Engineer: The target is PhnG, a protein of the phosphonate C-P lyase system from Eggerthellaceae. The site covers several strands and parts of nearby helices, and the design is a 74-residue minibinder.

Target sequence: MNRKERTRILVEGSRKVLSRMACEAEQLYAVAMVREPTEELVMLKVREGAQCSLFYLGEALMTSCAVRIGGAHGYGMVLGEDRKKARDLAIVDAVYAVGGNEILLLAWEEMLEEERQRLAEAEQKRAEALLRTQVDFSTMEV

Starting binder: GSYRYVAEISDLDNLPKDLRKIFYREFRYLSRALREARERGDEEAYEEAKKLWKEFLEFWSGFGVVRIRVSEIV

In silico complex, binder last:
Amino acid sequence: MNRKERTRILVEGSRKVLSRMACEAEQLYAVAMVREPTEELVMLKVREGAQCSLFYLGEALMTSCAVRIGGAHGYGMVLGEDRKKARDLAIVDAVYAVGGNEILLLAWEEMLEEERQRLAEAEQKRAEALLRTQVDFSTMEV
Amino acid sequence: GSYRYVAEISDLDNLPKDLRKIFYREFRYLSRALREARERGDEEAYEEAKKLWKEFLEFWSGFGVVRIRVSEIV
């Protein structure tokens, strides 16, 4: 899978999957800190509707981190205050950027595919519950 | 202020209109509370706003994941 989908799965998925991958990476690679995990306010824009209108909603609190493995950089960014998650995301990102460890990356792809399936099932259940909640609100008069 | 990144949310179209309005209202309130506390150096208010941000994210994750796409501002 590509970087965007991998990052989505790791951000939305179980903390245990991300932590395990980052721990395995730290046992195999020398990880250098480029930017320590940092809280920052990020301009948040929203894209809505078929017109693809983009508007400023406000500022979001985010945590960012950057690391290096060999000559490759990895970046992590999460909503809210979560320094460990931002760092773990950056580490995993850097391992994919450096490449070369086929056994590790194949094992990680399998873990990510399993987590993708779990997330897809959870998303379907949430979508069904959300539709039910919308109907209840629509039939209530206040 | 000066920003290194800009974030974009495109998942909110999946929320019903009424829930989306509530999300916007709460987000704007928390966004303002966080920014103003930081600008005036009010550490207690800043920590409280961060706690409320955590609760906000936990609540809305149950209705759908708030997905972001981040771009670096050059």

How do they fit together?

Analyst: The binder's first strand pairs with the target's backbone at Met43, Lys45 and Arg47, while its helices cover the adjoining sheet. All structures and binding outcomes here are computed, and none has been checked by experiment.

Engineer: What happens with proline in place of the binder's Gly62 and valine in place of Ile68?

Analyst: Predicted affinity rises, and this candidate becomes the current lead. Proline, in the second helix, only grazes target Arg126, as glycine does. In the following loop, isoleucine's packing against target Leu79 gives way to light contacts with Leu44, Met62 and Leu79. These contacts don't explain the gain, and neither substitution can be credited alone.

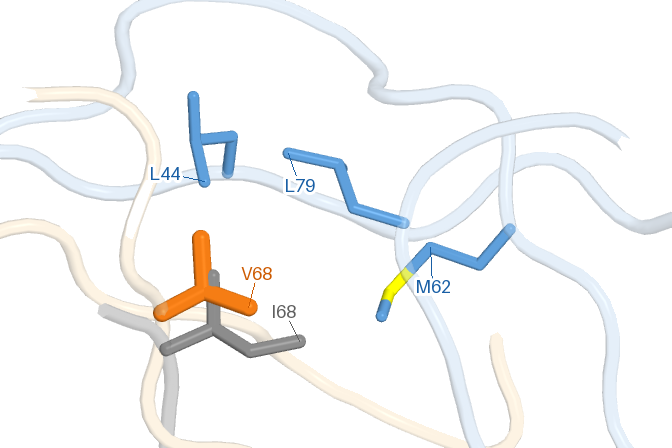
Valine (orange) in place of Ile68 (gray), with target Leu44, Met62 and Leu79 in blue. Here and below, any dashes link polar atoms that lie close in one sampled model; the text goes by what most predictions agree on, which may be fewer bonds.

Engineer: And tryptophan in place of Ser31, in the first helix?

Analyst: That is expected to be a much weaker binder. Serine lies against target Glu59 and hydrogen-bonds to its backbone. With tryptophan, no reliable pose emerges, probably because the large ring cannot fit so close to the sheet.

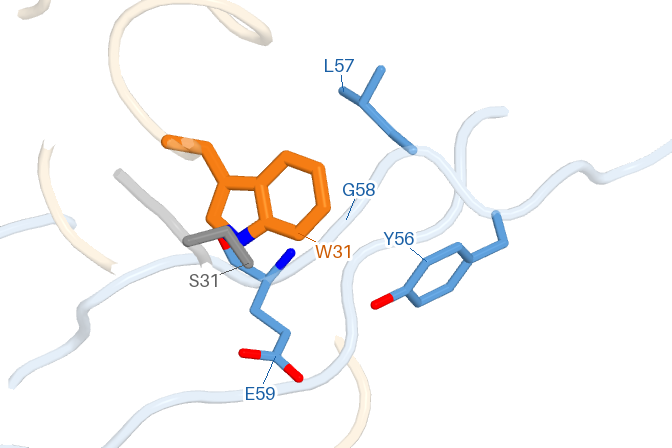
Tryptophan in place of Ser31, with target Leu57, Gly58 and Glu59.

Engineer: What about tyrosine in place of Leu12, asparagine in place of Pro16 and phenylalanine in place of Leu57?

Analyst: Predicted affinity falls sharply. In the current lead, loop residues Leu12 and Pro16 meet target Val46 and Gln134, and the second helix's Leu57 meets target Leu79. The candidate's placement is uncertain. Crowding by the rings or a looser loop could be responsible.

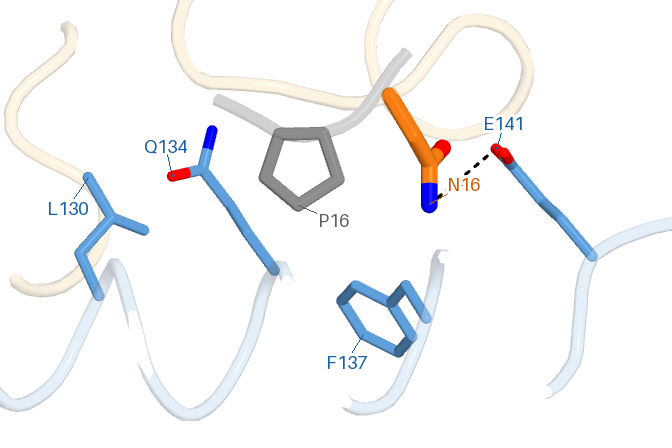
Asparagine in place of Pro16, with target Leu130, Gln134, Phe137 and Glu141.

Engineer: How does valine in place of Tyr24 fare?

Analyst: Predicted affinity is about level, and the current lead keeps tyrosine. From the first helix, tyrosine touches target Val46 and Leu57 and hydrogen-bonds to Glu48. Valine retains only the Leu57 contact, so the hydrogen bond seems dispensable, perhaps because water serves the glutamate equally well.

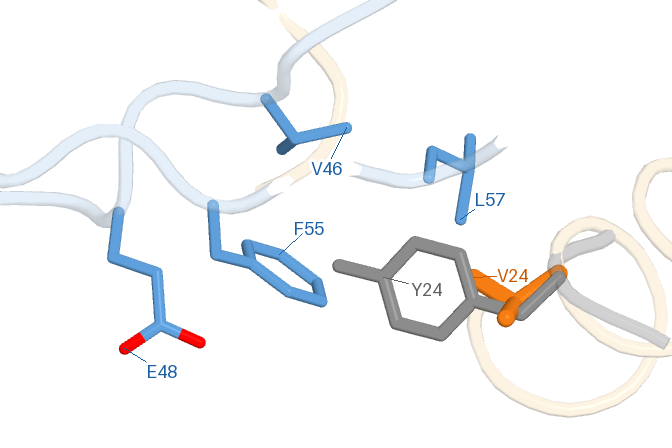
Valine in place of Tyr24, with target Val46, Glu48, Phe55 and Leu57.

Engineer: Near the binder's amino terminus, what about proline in place of Tyr3 and phenylalanine in place of Arg4?

Analyst: The pair is expected to hurt. Tyr3 rests against target Met43 and Glu59, hydrogen-bonding to the latter, while Arg4 sits near the similarly charged target Arg35. The new contacts are uncertain, but proline has no donor to replace that bond.

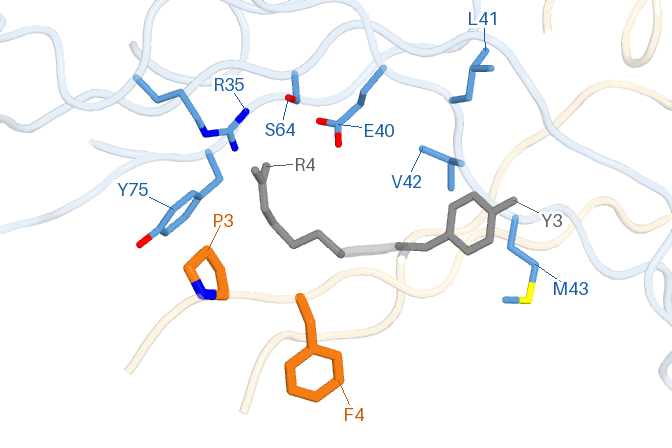
Proline in place of Tyr3 and phenylalanine in place of Arg4, overlaid on the earlier pose near target Arg35 and Met43.

Engineer: And leucine in place of Tyr3, with asparagine in place of Asp13?

Analyst: This candidate is predicted to bind more weakly. Leucine makes no lasting contact, giving up target Met43 and Glu59. At binder loop position 13, a hydrogen bond moves from the backbone of target Gly49 to that of Arg47. Losing tyrosine is a plausible cause, though it isn't isolated.

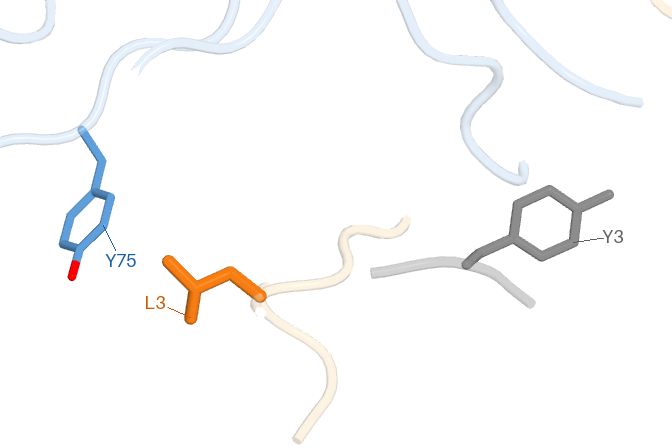
Leucine in place of Tyr3, with target Tyr75 and the old binder overlaid on the new pose.

Engineer: What does tyrosine in place of Arg4 do by itself?

Analyst: The modelled interface deteriorates. Removing a positive charge near target Arg35 ought to ease repulsion, yet the candidate has no dependable pose. The contacts leave this unexplained.

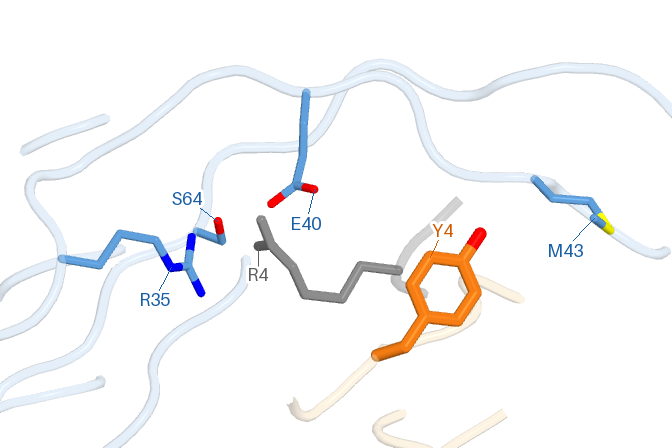
Tyrosine in place of Arg4, overlaid on the earlier pose near target Arg35 and Glu40.

Engineer: How about phenylalanine in place of Trp53 and isoleucine in place of Val70?

Analyst: Predicted affinity falls. In the second helix, phenylalanine keeps tryptophan's contacts with target Ala60 and Leu61 and adds Gly80. In the second strand, isoleucine meets target Met62 and Met77, as valine does. No lost contact accounts for the decline.

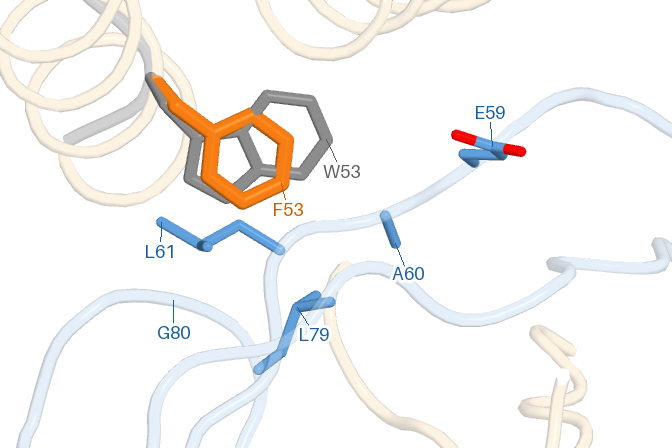
Phenylalanine in place of Trp53, with target Ala60, Leu61 and Gly80.

Engineer: And valine in place of Asn14, with asparagine in place of Phe27?

Analyst: Binding is predicted to be far weaker. Asn14, in a loop, only brushes target Leu130 and Gln134, but Phe27 reaches from the first helix across target Leu44 and the stretch from Leu57 to Ala60. The candidate cannot be placed reliably, and swapping that broad hydrophobic ring for a small amide is the likelier cause.

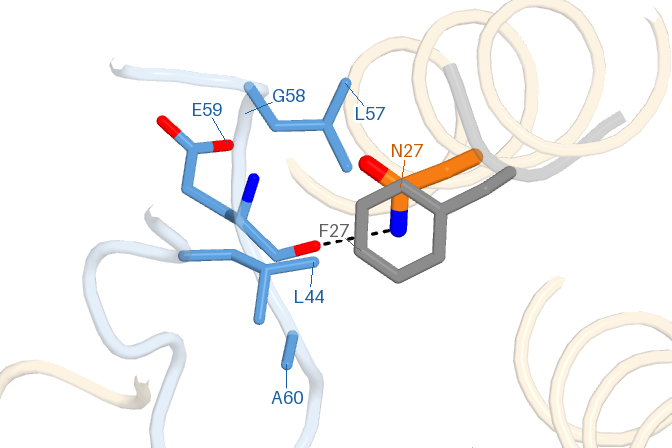
Asparagine in place of Phe27, with target Leu44 and Leu57 through Ala60.

Engineer: What about lysine in place of Asn14, phenylalanine in place of Tyr46 and phenylalanine in place of Trp53?

Analyst: This is expected to be a stronger binder, and all three carry forward. Phe53 adds target Leu79 and Gly80 to the contacts with Ala60 and Leu61. Lys14 still skims target Leu130, and Phe46, in the second helix, skims target Leu61 but no longer Glu39. Phe53 also appears in a losing candidate, so its accompanying substitutions evidently matter.

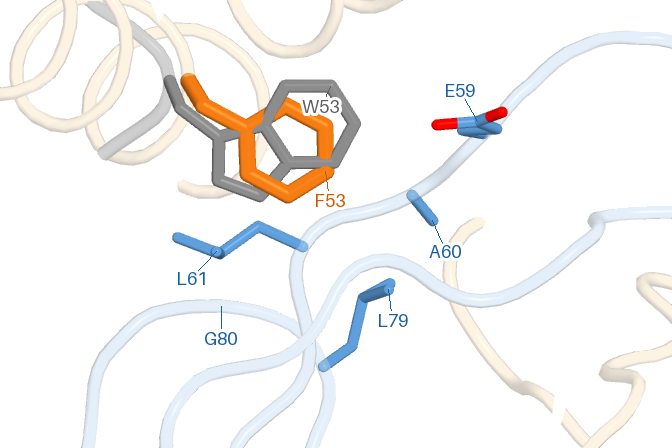
Phenylalanine in place of Trp53, with target Ala60, Leu61, Leu79 and Gly80.

Engineer: What comes of leucine in place of Ser31?

Analyst: It is expected to hurt badly. Serine nestles against target Gly58 and Glu59 with its hydrogen bond to the backbone, whereas leucine leaves the pose unresolved. Together with the tryptophan result, this suggests a need for a small residue, a hydroxyl, or both.

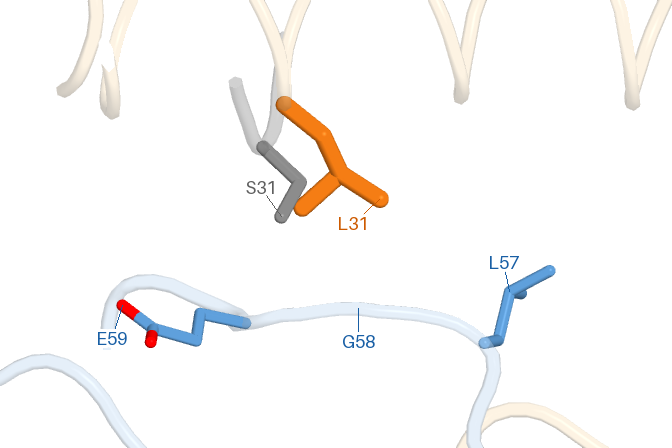
Leucine in place of Ser31, overlaid on the earlier pose near target Leu57, Gly58 and Glu59.

Engineer: And phenylalanine in place of Pro62?

Analyst: The modelled interface deteriorates markedly. Either residue only grazes target Arg126, although binder Phe27 loses contact with target Glu59. The local contacts offer no explanation, so backbone shape may be involved.

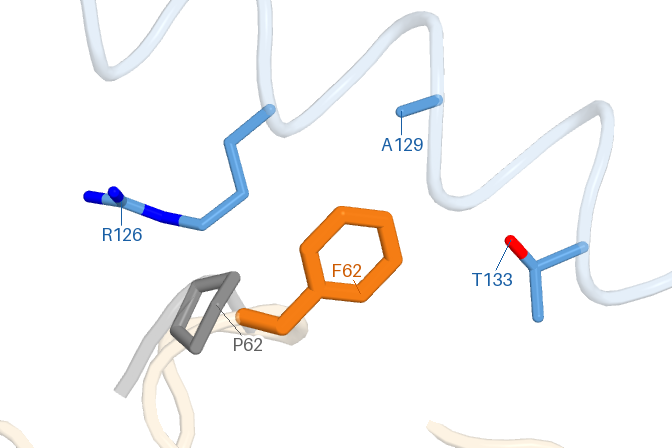
Phenylalanine in place of Pro62, with target Arg126, Ala129 and Thr133.

Engineer: How about leucine in place of Ile9 and leucine in place of Val66?

Analyst: The candidate is predicted to bind more tightly and becomes the current lead. In the first strand, Leu9 preserves the contact with target Leu44 and the backbone bonds to Lys45 and Arg47. Loop position 66 still lightly touches target Leu79, while binder Arg67 shifts its packing from target Glu12 to Arg8. A subtly better hydrophobic fit is possible, but the contacts don't establish it.

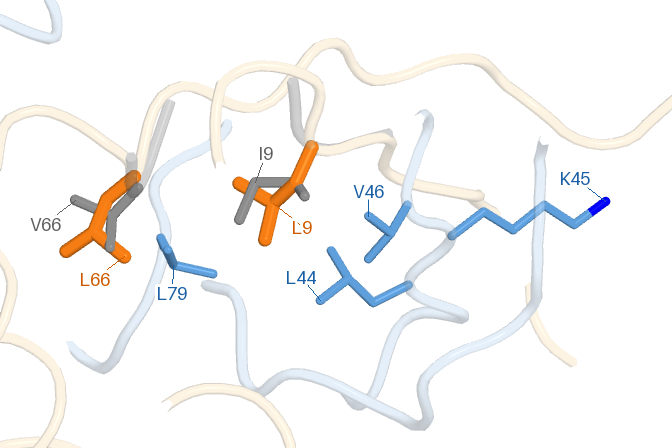
Leucine in place of both Ile9 and Val66, with target Leu44, Lys45, Val46 and Leu79.

Engineer: What about aspartate in place of Ser10, alanine in place of Leu66 and leucine in place of Val70?

Analyst: Predicted affinity falls steeply, with no trustworthy pose. In the current lead, loop residues Ser10 and Leu66 just reach target Arg47 and Leu79, and Val70 sits against target Met62 and Met77. Both candidates that enlarge Val70 lose, hinting at limited room, but both carry other substitutions.

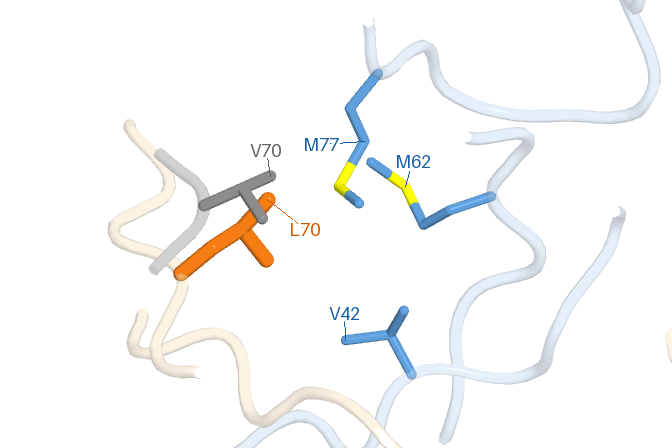
Leucine in place of Val70, with target Val42, Met62 and Met77.

Engineer: And phenylalanine in place of Leu9, threonine in place of Phe27 and isoleucine in place of Arg28?

Analyst: That is expected to be a weaker binder. Phe9 reaches target Leu79 but loses the backbone bond to Arg47. Of the broad patch under Phe27, threonine keeps only target Leu57, which its helix neighbour at position 28 also still touches. Shorter strand pairing and thinner packing could both contribute.

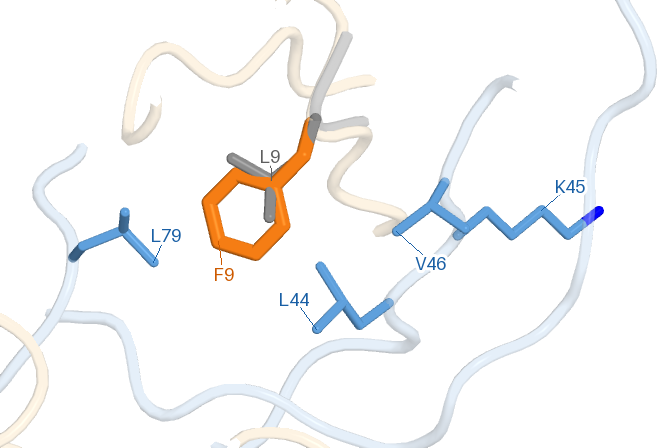
Phenylalanine in place of Leu9, with target Leu44, Lys45, Val46 and Leu79.

Engineer: What does tyrosine in place of Arg67 do?

Analyst: The modelled interface improves, and tyrosine joins the current lead. In this loop, arginine forms a salt bridge with target Glu12 but presses against the positive Arg8. Tyrosine lies against target Arg8, Val11 and Glu12, and binder Asp11 gains a salt bridge to that arginine, though it also nears the negative Glu12. A neutral ring probably suits this mixed-charge helix by packing without repulsion.

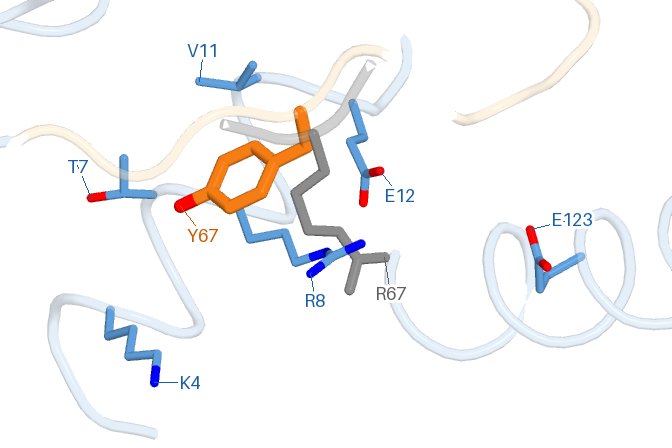
Tyrosine in place of Arg67, with target Arg8, Val11 and Glu12.

Engineer: How about glutamine in place of Glu8, tyrosine in place of Lys14 and serine in place of Arg38?

Analyst: Together they are expected to hurt greatly. In the current lead, Glu8 on the first strand forms a salt bridge with target Arg47, Lys14 now forms one with target Glu123, and Arg38 on the first helix leans on target Leu41. The candidate has no clear pose, plausibly because those charge pairs are gone.

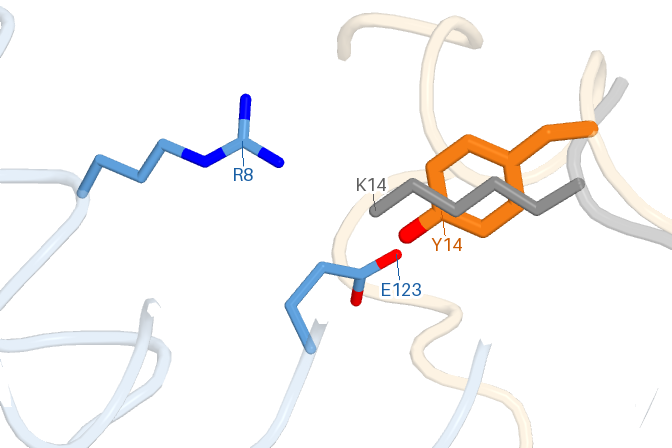
Tyrosine in place of Lys14, overlaid on the earlier pose near target Arg8 and Glu123.

Engineer: And phenylalanine in place of Leu9, histidine in place of Asp13 and glycine in place of Phe53?

Analyst: Predicted affinity falls. Phe9 reaches target Leu57 and Leu79 but again lacks the backbone bond to Arg47, suggesting that the ring displaces the strand. His13 loses aspartate's bond to target Gly49, and Gly53 gives up target Ala60, Leu61 and Gly80. Any of these losses could matter.

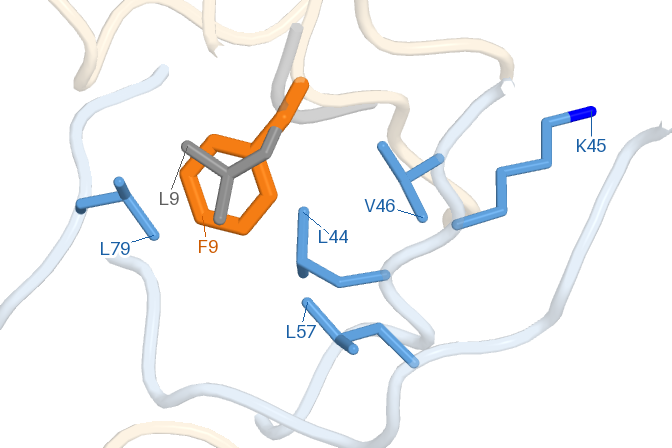
Phenylalanine in place of Leu9, with target Leu44, Val46, Leu57 and Leu79.

Engineer: What about leucine in place of Arg4 and aspartate in place of Glu8?

Analyst: This candidate is predicted to bind much more weakly. Neither new residue holds a contact. Arg4's proximity to target Arg35 goes, but so do Glu8's salt bridge with target Arg47 and its packing against Leu54. Binder Leu9 also loses its backbone bond to target Arg47. Aspartate may be too short despite having the same charge, though the Arg4 substitution could share the blame.

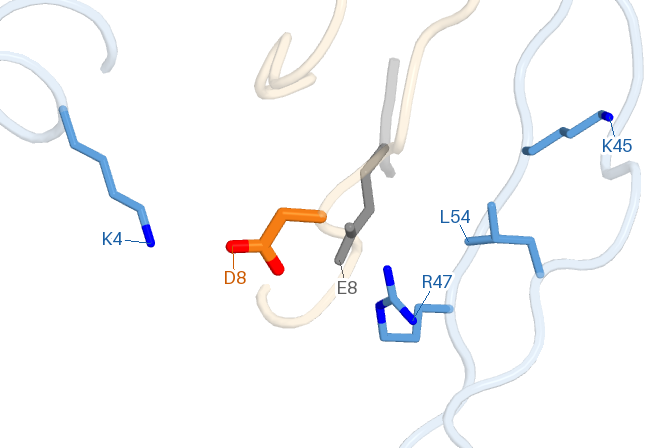
Aspartate in place of Glu8, with target Lys45, Arg47 and Leu54.

Engineer: Which design comes out best overall?

Analyst: The one carrying Leu9, Lys14, Phe46, Phe53, Pro62, Leu66, Tyr67 and Val68. It is expected to be a much stronger binder than the starting design, and its interface is modelled with confidence.

Final binder: GSYRYVAELSDLDKLPKDLRKIFYREFRYLSRALREARERGDEEAFEEAKKLFKEFLEFWSPFGVLYVRVSEIV

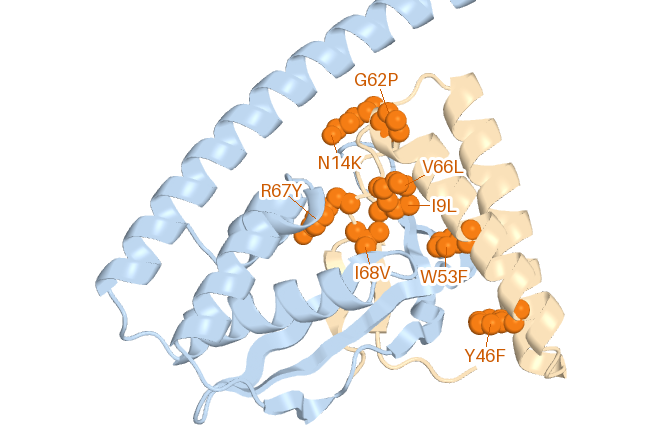
The final complex, with the target pale blue, the binder pale orange and side chains that differ from the start as orange spheres.

Engineer: So what does this target want from a binder?

Analyst: The predictions favor a strand paired with target Met43, Lys45 and Arg47 through binder Ala7 and Leu9, with a glutamate at position 8 long enough to reach that arginine. They favor hydrophobic cover over the sheet from binder Phe27, Phe53 and Val70, with Tyr3 bonding to target Glu59 and Lys14 facing target Glu123. Those preferences are inferred from combined substitutions.

Single substitutions give firmer support for a small serine at binder position 31, tyrosine over arginine at 67, proline over phenylalanine at 62 and arginine over tyrosine at 4, while position 24 tolerates valine. The predictions argue against bulk at 31 and, more tentatively, against a ring at 9, a small polar residue at 27, a shorter or neutral side chain at 8 and a larger one at 70.